Q: The target is a VOC family protein from Bacillaceae: MSKKIFTKVLQVGIVVDDVEAFVKKYEEDYGIGPWEVKFYNKENTKVHQEEKQFSIKVGFANLENVQFELIEPQDETSVYAKFLRENGPGLHHIALDTNNHDEVCQEMEKRGVPVIHSGESQRGTFTYLDLRKELGFIGEIYK

The starting binder is a nanobody: DVQLQASGGGSVQAGGSLRLSCVASQNVSSFEQMGWYRQVPGSQRERVALILGFVLAYAGSVEGRFTISRDNAKNSIYLQMNNLKPEDSAVYYCRAVDEGSYWGQGTQVTVSS

Modelled complex:
Amino acid sequence: MSKKIFTKVLQVGIVVDDVEAFVKKYEEDYGIGPWEVKFYNKENTKVHQEEKQFSIKVGFANLENVQFELIEPQDETSVYAKFLRENGPGLHHIALDTNNHDEVCQEMEKRGVPVIHSGESQRGTFTYLDLRKELGFIGEIYK
Amino acid sequence: DVQLQASGGGSVQAGGSLRLSCVASQNVSSFEQMGWYRQVPGSQRERVALILGFVLAYAGSVEGRFTISRDNAKNSIYLQMNNLKPEDSAVYYCRAVDEGSYWGQGTQVTVSS
């Protein structure tokens, strides 16, 4: 019996250098909106028993069947800051629902799919799976 | 400080229905995520249903039987549980996420054969 790993697309995540400017362009020039902009200051993340902090400004737009997320890093240490330095603004990830986050992580490790980031934070646990070779995108899953 | 109050659990025969409610101390439209989780003794909490903006998602074991909904006017989310099975018996928790992750108190659901 085949096992479903990814069950639904939830979100498209885009890293940008100026979230207010991109929100304005999305809304005024392309009619994508409305947007809510939030600031997540000094988010605490525990990775391999090491605590790390980063800050991001985030824009959300909710369409009928998918959420857009624009992420502007506020420091140089996050995976988003690294992405921005290496690529400029662009599509970072697709968030996918799963039946069980930990089982999917175990299956991805078994298949040799690299984990770019996995950690527990005050907002919960999320994981970036480097599925670029396999599927052409970075996958995000939530616990 | 965000507070979530879950209610609506109880005992029901297999095939029956229950509706869980979760009332938040602030506007529910302001959260990045809201959802329902459940936990059976000896296991980790598992996600049952999720609201991300307008997107709704469900665990495969409950899809087609459970419906999550949001009522902004009442600062509430609900879980309508239909065609309940004994394996749905668990403590159910609501969750909200914004700058942090907040949990309601559990409400017990017991489904008898």

Where do they meet?

A: On a surface of target strands and loops. The binder's CDR2 lies against target Leu10 and Asn62 to Gln67, CDR1 reaches Lys38 and Phe60, CDR3 meets Tyr40 and Arg123, and the framework contacts Asp97. All structures and binding changes here are computed predictions, not measurements. Numbering is sequential along each chain, not an antibody scheme. Each trial is compared with the reference, the best design so far.

Q: The first trial changes binder glutamine 33 to leucine in CDR1 and aspartate 98 to proline in CDR3. Gln33 has no steady contact, and Asp98 grazes target Lys38, Tyr40 and Arg123. Is predicted binding up, down or flat?

A: Down. Leu33 packs on target Tyr142 and Pro98 on Gln122, but binder Ser30 and Ser101 lose backbone hydrogen bonds and Glu32 loses its salt bridge. Proline may distort CDR3, though either substitution could be responsible.

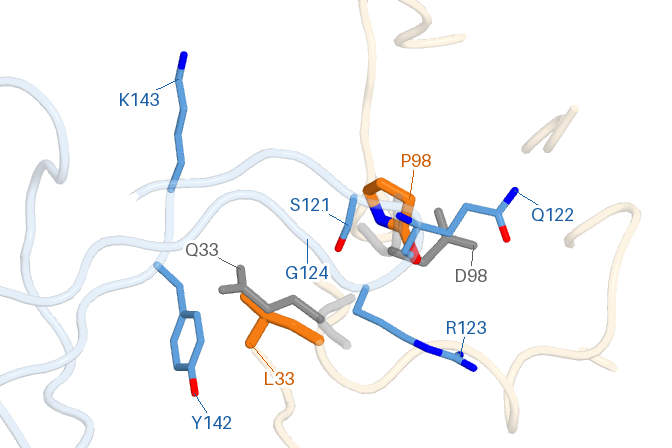
Aspartate 98 to proline and glutamine 33 to leucine near target Gln122, Arg123 and Tyr142, with the old binder laid onto the new pose (old side chains gray, new orange, target blue). The close-ups each come from a single predicted structure, whose polar contacts are dashed; some don't hold up in repeat predictions, and the text doesn't count them.

Q: If we instead change glutamine 33 to arginine, plus tyrosine 58 to leucine in CDR2, where Tyr58 brushes target Asp97, should we expect improvement?

A: Yes, improvement is expected, and this becomes the reference. Arg33 packs on target Tyr142 and hydrogen bonds to the backbone of Arg123, despite their like charges. Leu58 makes no steady contact. Arginine's reach plausibly helps, but the credit cannot be divided here.

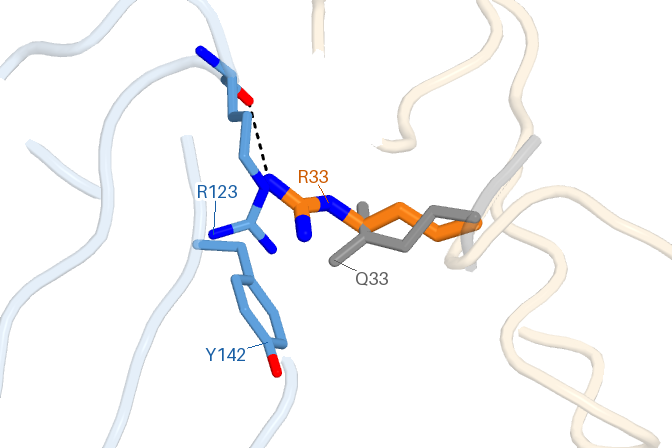
Glutamine 33 to arginine beside target Arg123 and Tyr142.

Q: Binder Leu56 in CDR2 makes a backbone hydrogen bond to target Lys8. Does leucine 56 to isoleucine give a stronger binder than the reference?

A: No, it is predicted to be equivalent and is not kept. The bond survives, presumably because it needs only the backbone.

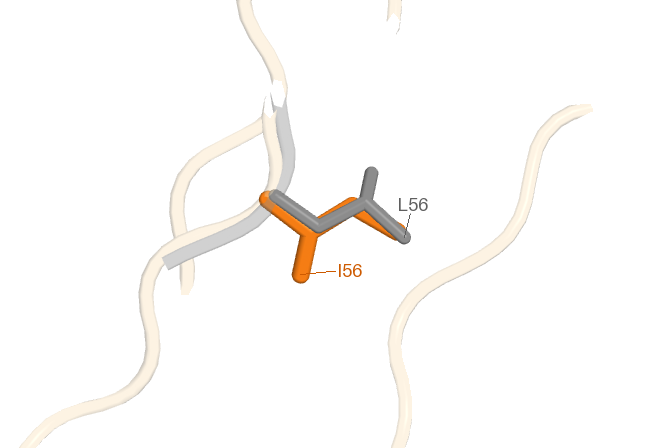
Leucine 56 to isoleucine, with no target residue close enough to draw.

Q: Take serine 30 to aspartate, arginine 33 to lysine and leucine 52 to aspartate. Ser30's backbone bonds to target Lys38, Arg33 holds Arg123 and Tyr142, and Leu52 in CDR2 rests on Leu10, Gln67 and Tyr142. Is the effect on predicted affinity enhancing, neutral or detrimental?

A: Severely detrimental, with no reliable placement of the binder. Burying a charge at 52 against hydrophobic target residues is a likely cause, though the other substitutions may contribute.

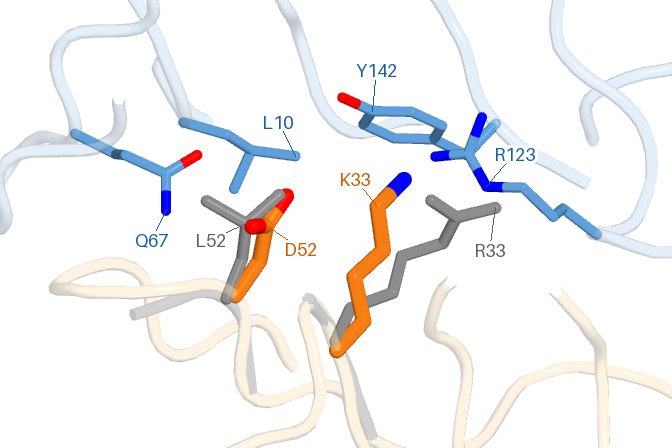
Leucine 52 to aspartate and arginine 33 to lysine, laid onto the earlier pose near target Leu10, Gln67, Arg123 and Tyr142.

Q: Binder Asp98 now forms a salt bridge with target Lys38 and a hydrogen bond to Tyr40. Is aspartate 98 to serine favourable?

A: It is predicted to be neutral, so the reference stands. Ser98 only skims target Tyr40 and Arg123, while binder Glu32 picks up a hydrogen bond to Tyr40. The salt bridge seems dispensable, or its loss is offset.

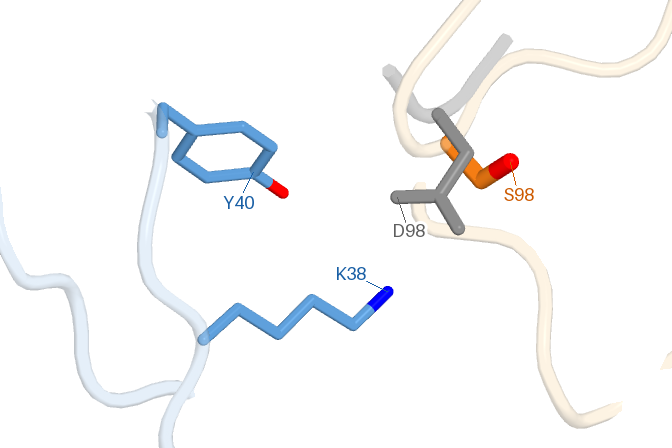
Aspartate 98 to serine beside target Lys38 and Tyr40.

Q: Binder Phe54 in CDR2 lies against target Asn62 and Glu64. After phenylalanine 54 to threonine, is binding up, down or flat?

A: Flat in the prediction, and phenylalanine stays. Thr54 still touches target Asn62 and hydrogen bonds to the backbone of Leu63. This largely polar patch apparently does not require a ring.

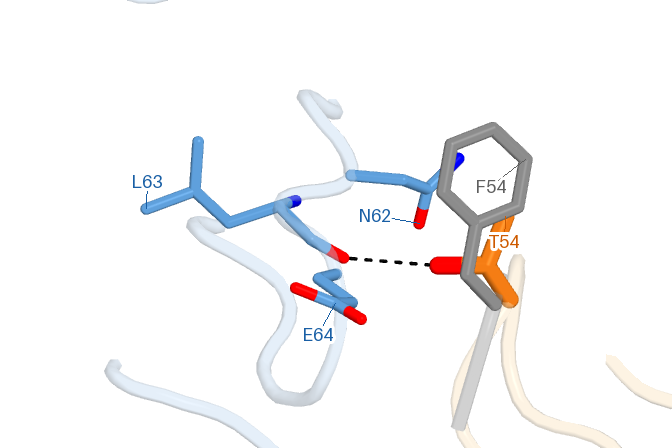
Phenylalanine 54 to threonine beside target Asn62, Leu63 and Glu64.

Q: Should we expect a gain from leucine 52 to glycine alone, at the position covering target Leu10, Gln67 and Tyr142?

A: No, expect a steep decline, with no dependable pose. Removing this one side chain is enough, which suggests that its hydrophobic bulk anchors the interface.

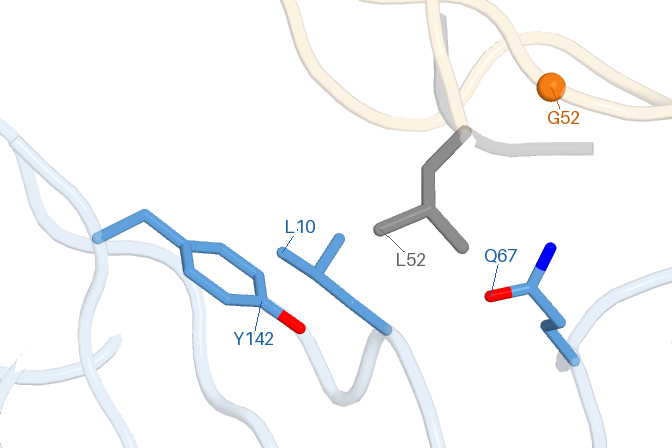
Leucine 52 to glycine beside target Leu10, Gln67 and Tyr142.

Q: Consider phenylalanine 54 to methionine with valine 97 to glutamine. Phe54 touches target Asn62 and Glu64, and Val97 in CDR3 packs on Arg123. Is this variant stronger?

A: No, it is predicted to be weaker. Met54 retains only target Asn62, Gln97 trades packing for a hydrogen bond to Arg123's backbone, and binder Asp98 loses its salt bridge. Since 54 tolerates threonine, lost packing at 97 is a reasonable but unproven suspect.

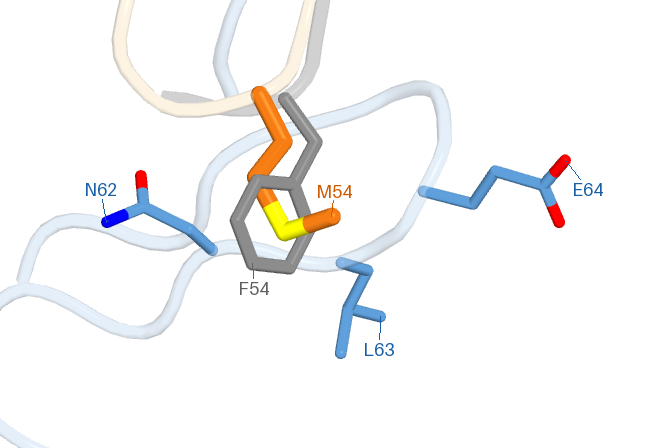
Phenylalanine 54 to methionine beside target Asn62, Leu63 and Glu64.

Q: How would you classify valine 55 to aspartate with glycine 100 to serine? Val55 in CDR2 nestles among target Lys8, Leu10, Asn65 and Val66, while Gly100 in CDR3 grazes Gln122 and Arg123.

A: Strongly detrimental to predicted affinity, leaving the pose uncertain. A carboxylate probably sits badly against target Leu10 and Val66, although losing glycine's flexibility could also matter.

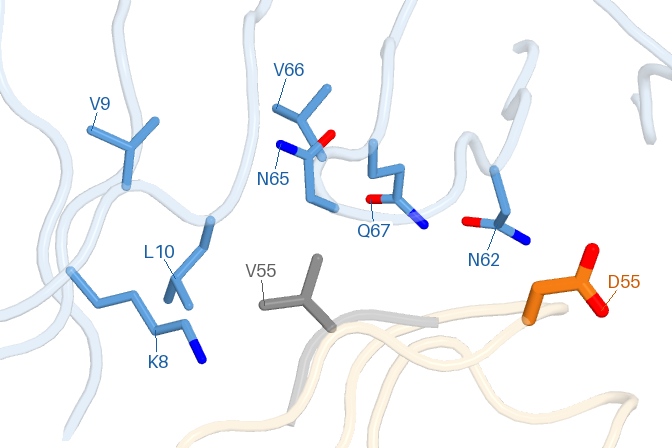
Valine 55 to aspartate, laid onto the earlier pose near target Lys8, Leu10, Asn65 and Val66.

Q: Binder Gly53 in CDR2 only lightly touches target Asn62 and Gln67. Is glycine 53 to alanine a favourable change?

A: No, it is predicted to be highly unfavourable. Ala53 packs on both residues, but binder Val55 loses target Val66. The methyl may crowd the loop, or the turn may need backbone angles that suit glycine.

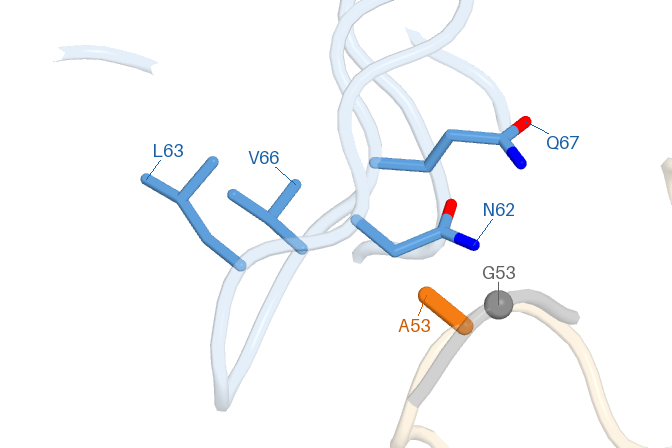
Glycine 53 to alanine beside target Asn62, Leu63, Val66 and Gln67.

Q: Now serine 30 to lysine, leucine 52 to phenylalanine and valine 97 to isoleucine. The old residues contact, respectively, target Lys38, the patch around Leu10, and Arg123. Up, down or flat?

A: Predicted binding is up, making this the reference. Lys30 forms a salt bridge with target Glu36, Phe52 adds Gln11 to the leucine's contacts, and Ile97 stays on Arg123. Charge pairing and fuller packing may both help, but no substitution is isolated.

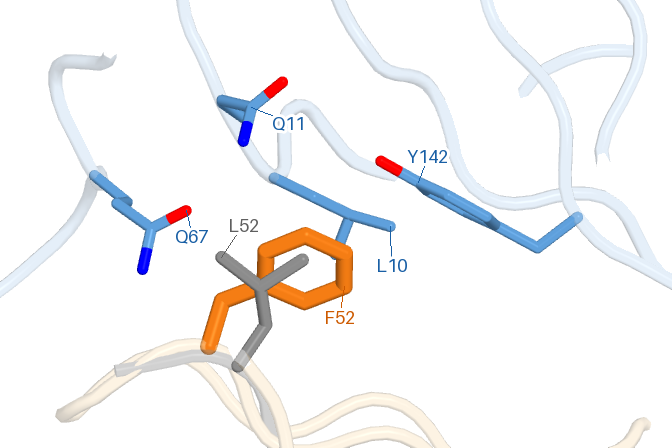
Leucine 52 to phenylalanine beside target Leu10, Gln11, Gln67 and Tyr142.

Q: Binder Glu32 in CDR1 now hydrogen bonds to target Gln11 and Tyr40, packs on Phe60, bonds through its backbone to Gln67 and sits near Glu69. Should we expect improvement from glutamate 32 to leucine?

A: Yes, a gain is expected, and it is carried forward. Leu32 packs on target Phe60 and Arg123 and keeps the backbone bond. Hydrophobic contact, without repulsion from Glu69, seems to outweigh the lost side-chain hydrogen bonds.

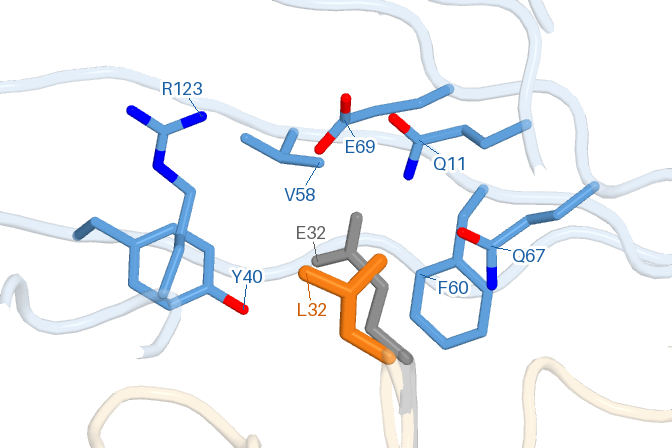
Glutamate 32 to leucine among target Gln11, Tyr40, Phe60, Gln67, Glu69 and Arg123.

Q: Binder Leu58 makes only glancing contact with target Asp97. Does reverting leucine 58 to tyrosine give a stronger binder?

A: No, the prediction is much weaker. Tyr58 merely brushes target Asn99, so its own contacts do not explain this. Binder Leu32 loses its backbone bond and Lys30 its packing on target Glu36, suggesting an indirect shift in how the binder sits.

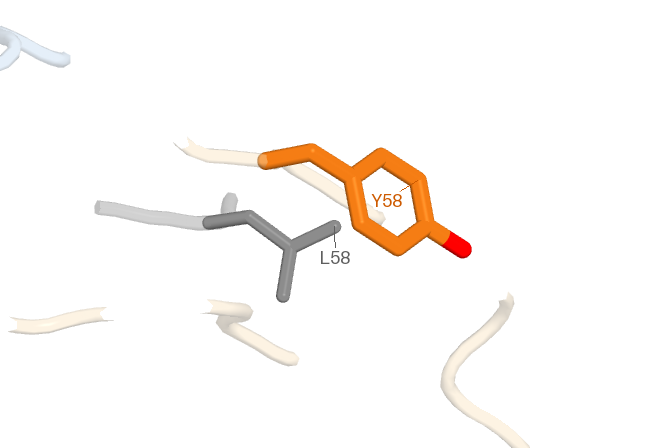
Leucine 58 to tyrosine, with no target residue close enough to draw.

Q: With binder Leu32 against target Phe60 and Arg123, is leucine 32 to serine enhancing, neutral or detrimental?

A: Markedly detrimental, by prediction. Ser32 keeps target Phe60 and the backbone bond to Gln67 but no longer reaches Arg123. Serine is also uncharged, so leucine's advantage probably involves filling the space as well as removing the acid.

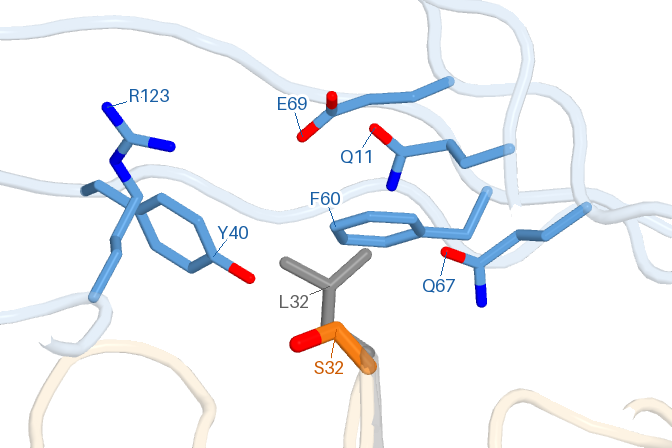
Leucine 32 to serine among target Phe60, Gln67, Glu69 and Arg123.

Q: Is leucine 32 to tyrosine favourable, together with glycine 100 to asparagine? Leu32 bridges target Phe60 and Arg123, and Gly100 skims Tyr40 and Gln122.

A: No, the pair is predicted to be very unfavourable. Tyr32 hydrogen bonds to target Gln11 and Glu69 but leaves Arg123, and binder Lys30 loses its backbone bond. Asn100 hardly touches Gln122. The ring may be too bulky, though Asn100 could share the blame.

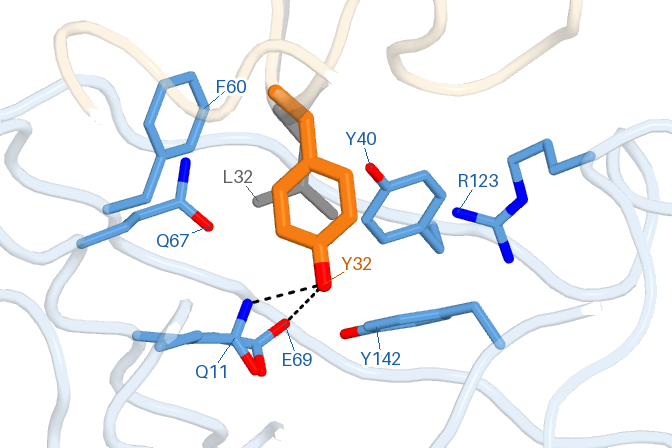
Leucine 32 to tyrosine among target Gln11, Phe60, Gln67, Glu69 and Arg123.

Q: Combine leucine 56 to isoleucine with leucine 58 to tyrosine. Leu56's backbone bonds to target Lys8, and Leu58 grazes Asp97. Which way does predicted binding go?

A: Far down. Ile56 keeps its bond and Tyr58 has no steady contact, while binder Lys30 loses its salt bridge and Leu32 its backbone bond. The separate trials point to tyrosine as the likely cause.

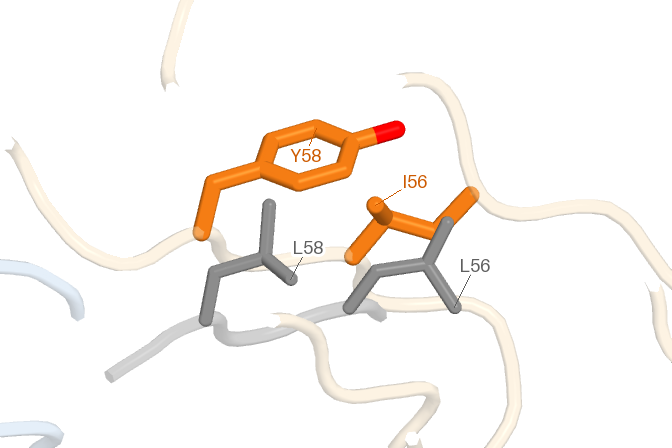
Leucine 56 to isoleucine and leucine 58 to tyrosine, with no target residue close enough to draw.

Q: Should we expect improvement from valine 28 to isoleucine, phenylalanine 54 to lysine and leucine 58 to tyrosine? Val28 in CDR1 has no steady contact, Phe54 touches target Asn62 and Glu64, and Leu58 brushes Asp97.

A: No, expect a large decline. Lys54 forms a salt bridge with target Glu64, while Ile28 and Tyr58 make no lasting contact. The same CDR1 bonds disappear again, so Tyr58 may be masking whatever the lysine does.

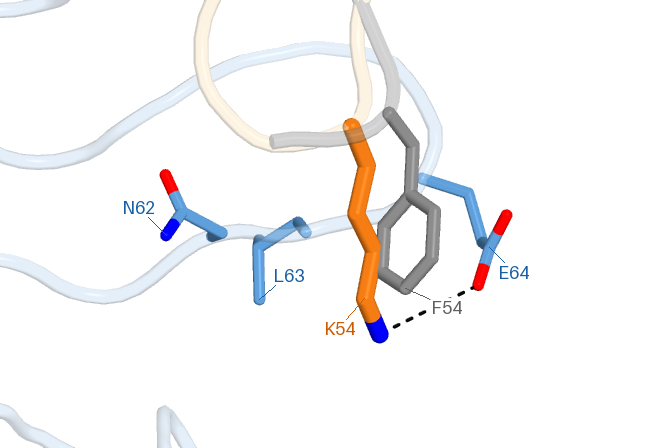
Phenylalanine 54 to lysine beside target Asn62, Leu63 and Glu64.

Q: Which design comes out best?

A: The one carrying Lys30, Leu32, Arg33, Phe52, Leu58 and Ile97. It is predicted to bind far better than the start, with a confidently modelled interface.

Its sequence is: DVQLQASGGGSVQAGGSLRLSCVASQNVSKFLRMGWYRQVPGSQRERVALIFGFVLALAGSVEGRFTISRDNAKNSIYLQMNNLKPEDSAVYYCRAIDEGSYWGQGTQVTVSS

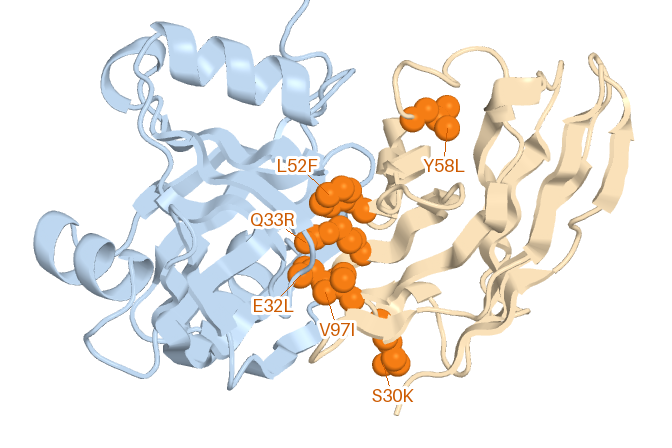
The final complex, with the target pale blue, the binder pale orange and side chains differing from the start as orange spheres.

Q: What does this target want from a binder?

A: The predictions favor a hydrophobic centre: a bulky residue at binder position 52 over target Leu10, Gln67 and Tyr142, valine at 55 against Leu10 and Val66, and leucine at 32 between Phe60 and Arg123. They also favor glycine at 53 and, apparently indirectly, leucine at 58.

Lys30 pairing with target Glu36, Arg33 reaching Tyr142 and Arg123's backbone, and Ile97 packing on Arg123 all accompany predicted gains, though only in combinations. Binder positions 54, 56 and 98 each tolerate a substitution without benefit.

The predictions argue against stripping the side chain at 52, serine at 32, alanine at 53 and tyrosine at 58. Less certainly, they disfavor acids at 52 or 55, tyrosine at 32 and replacing Gly100.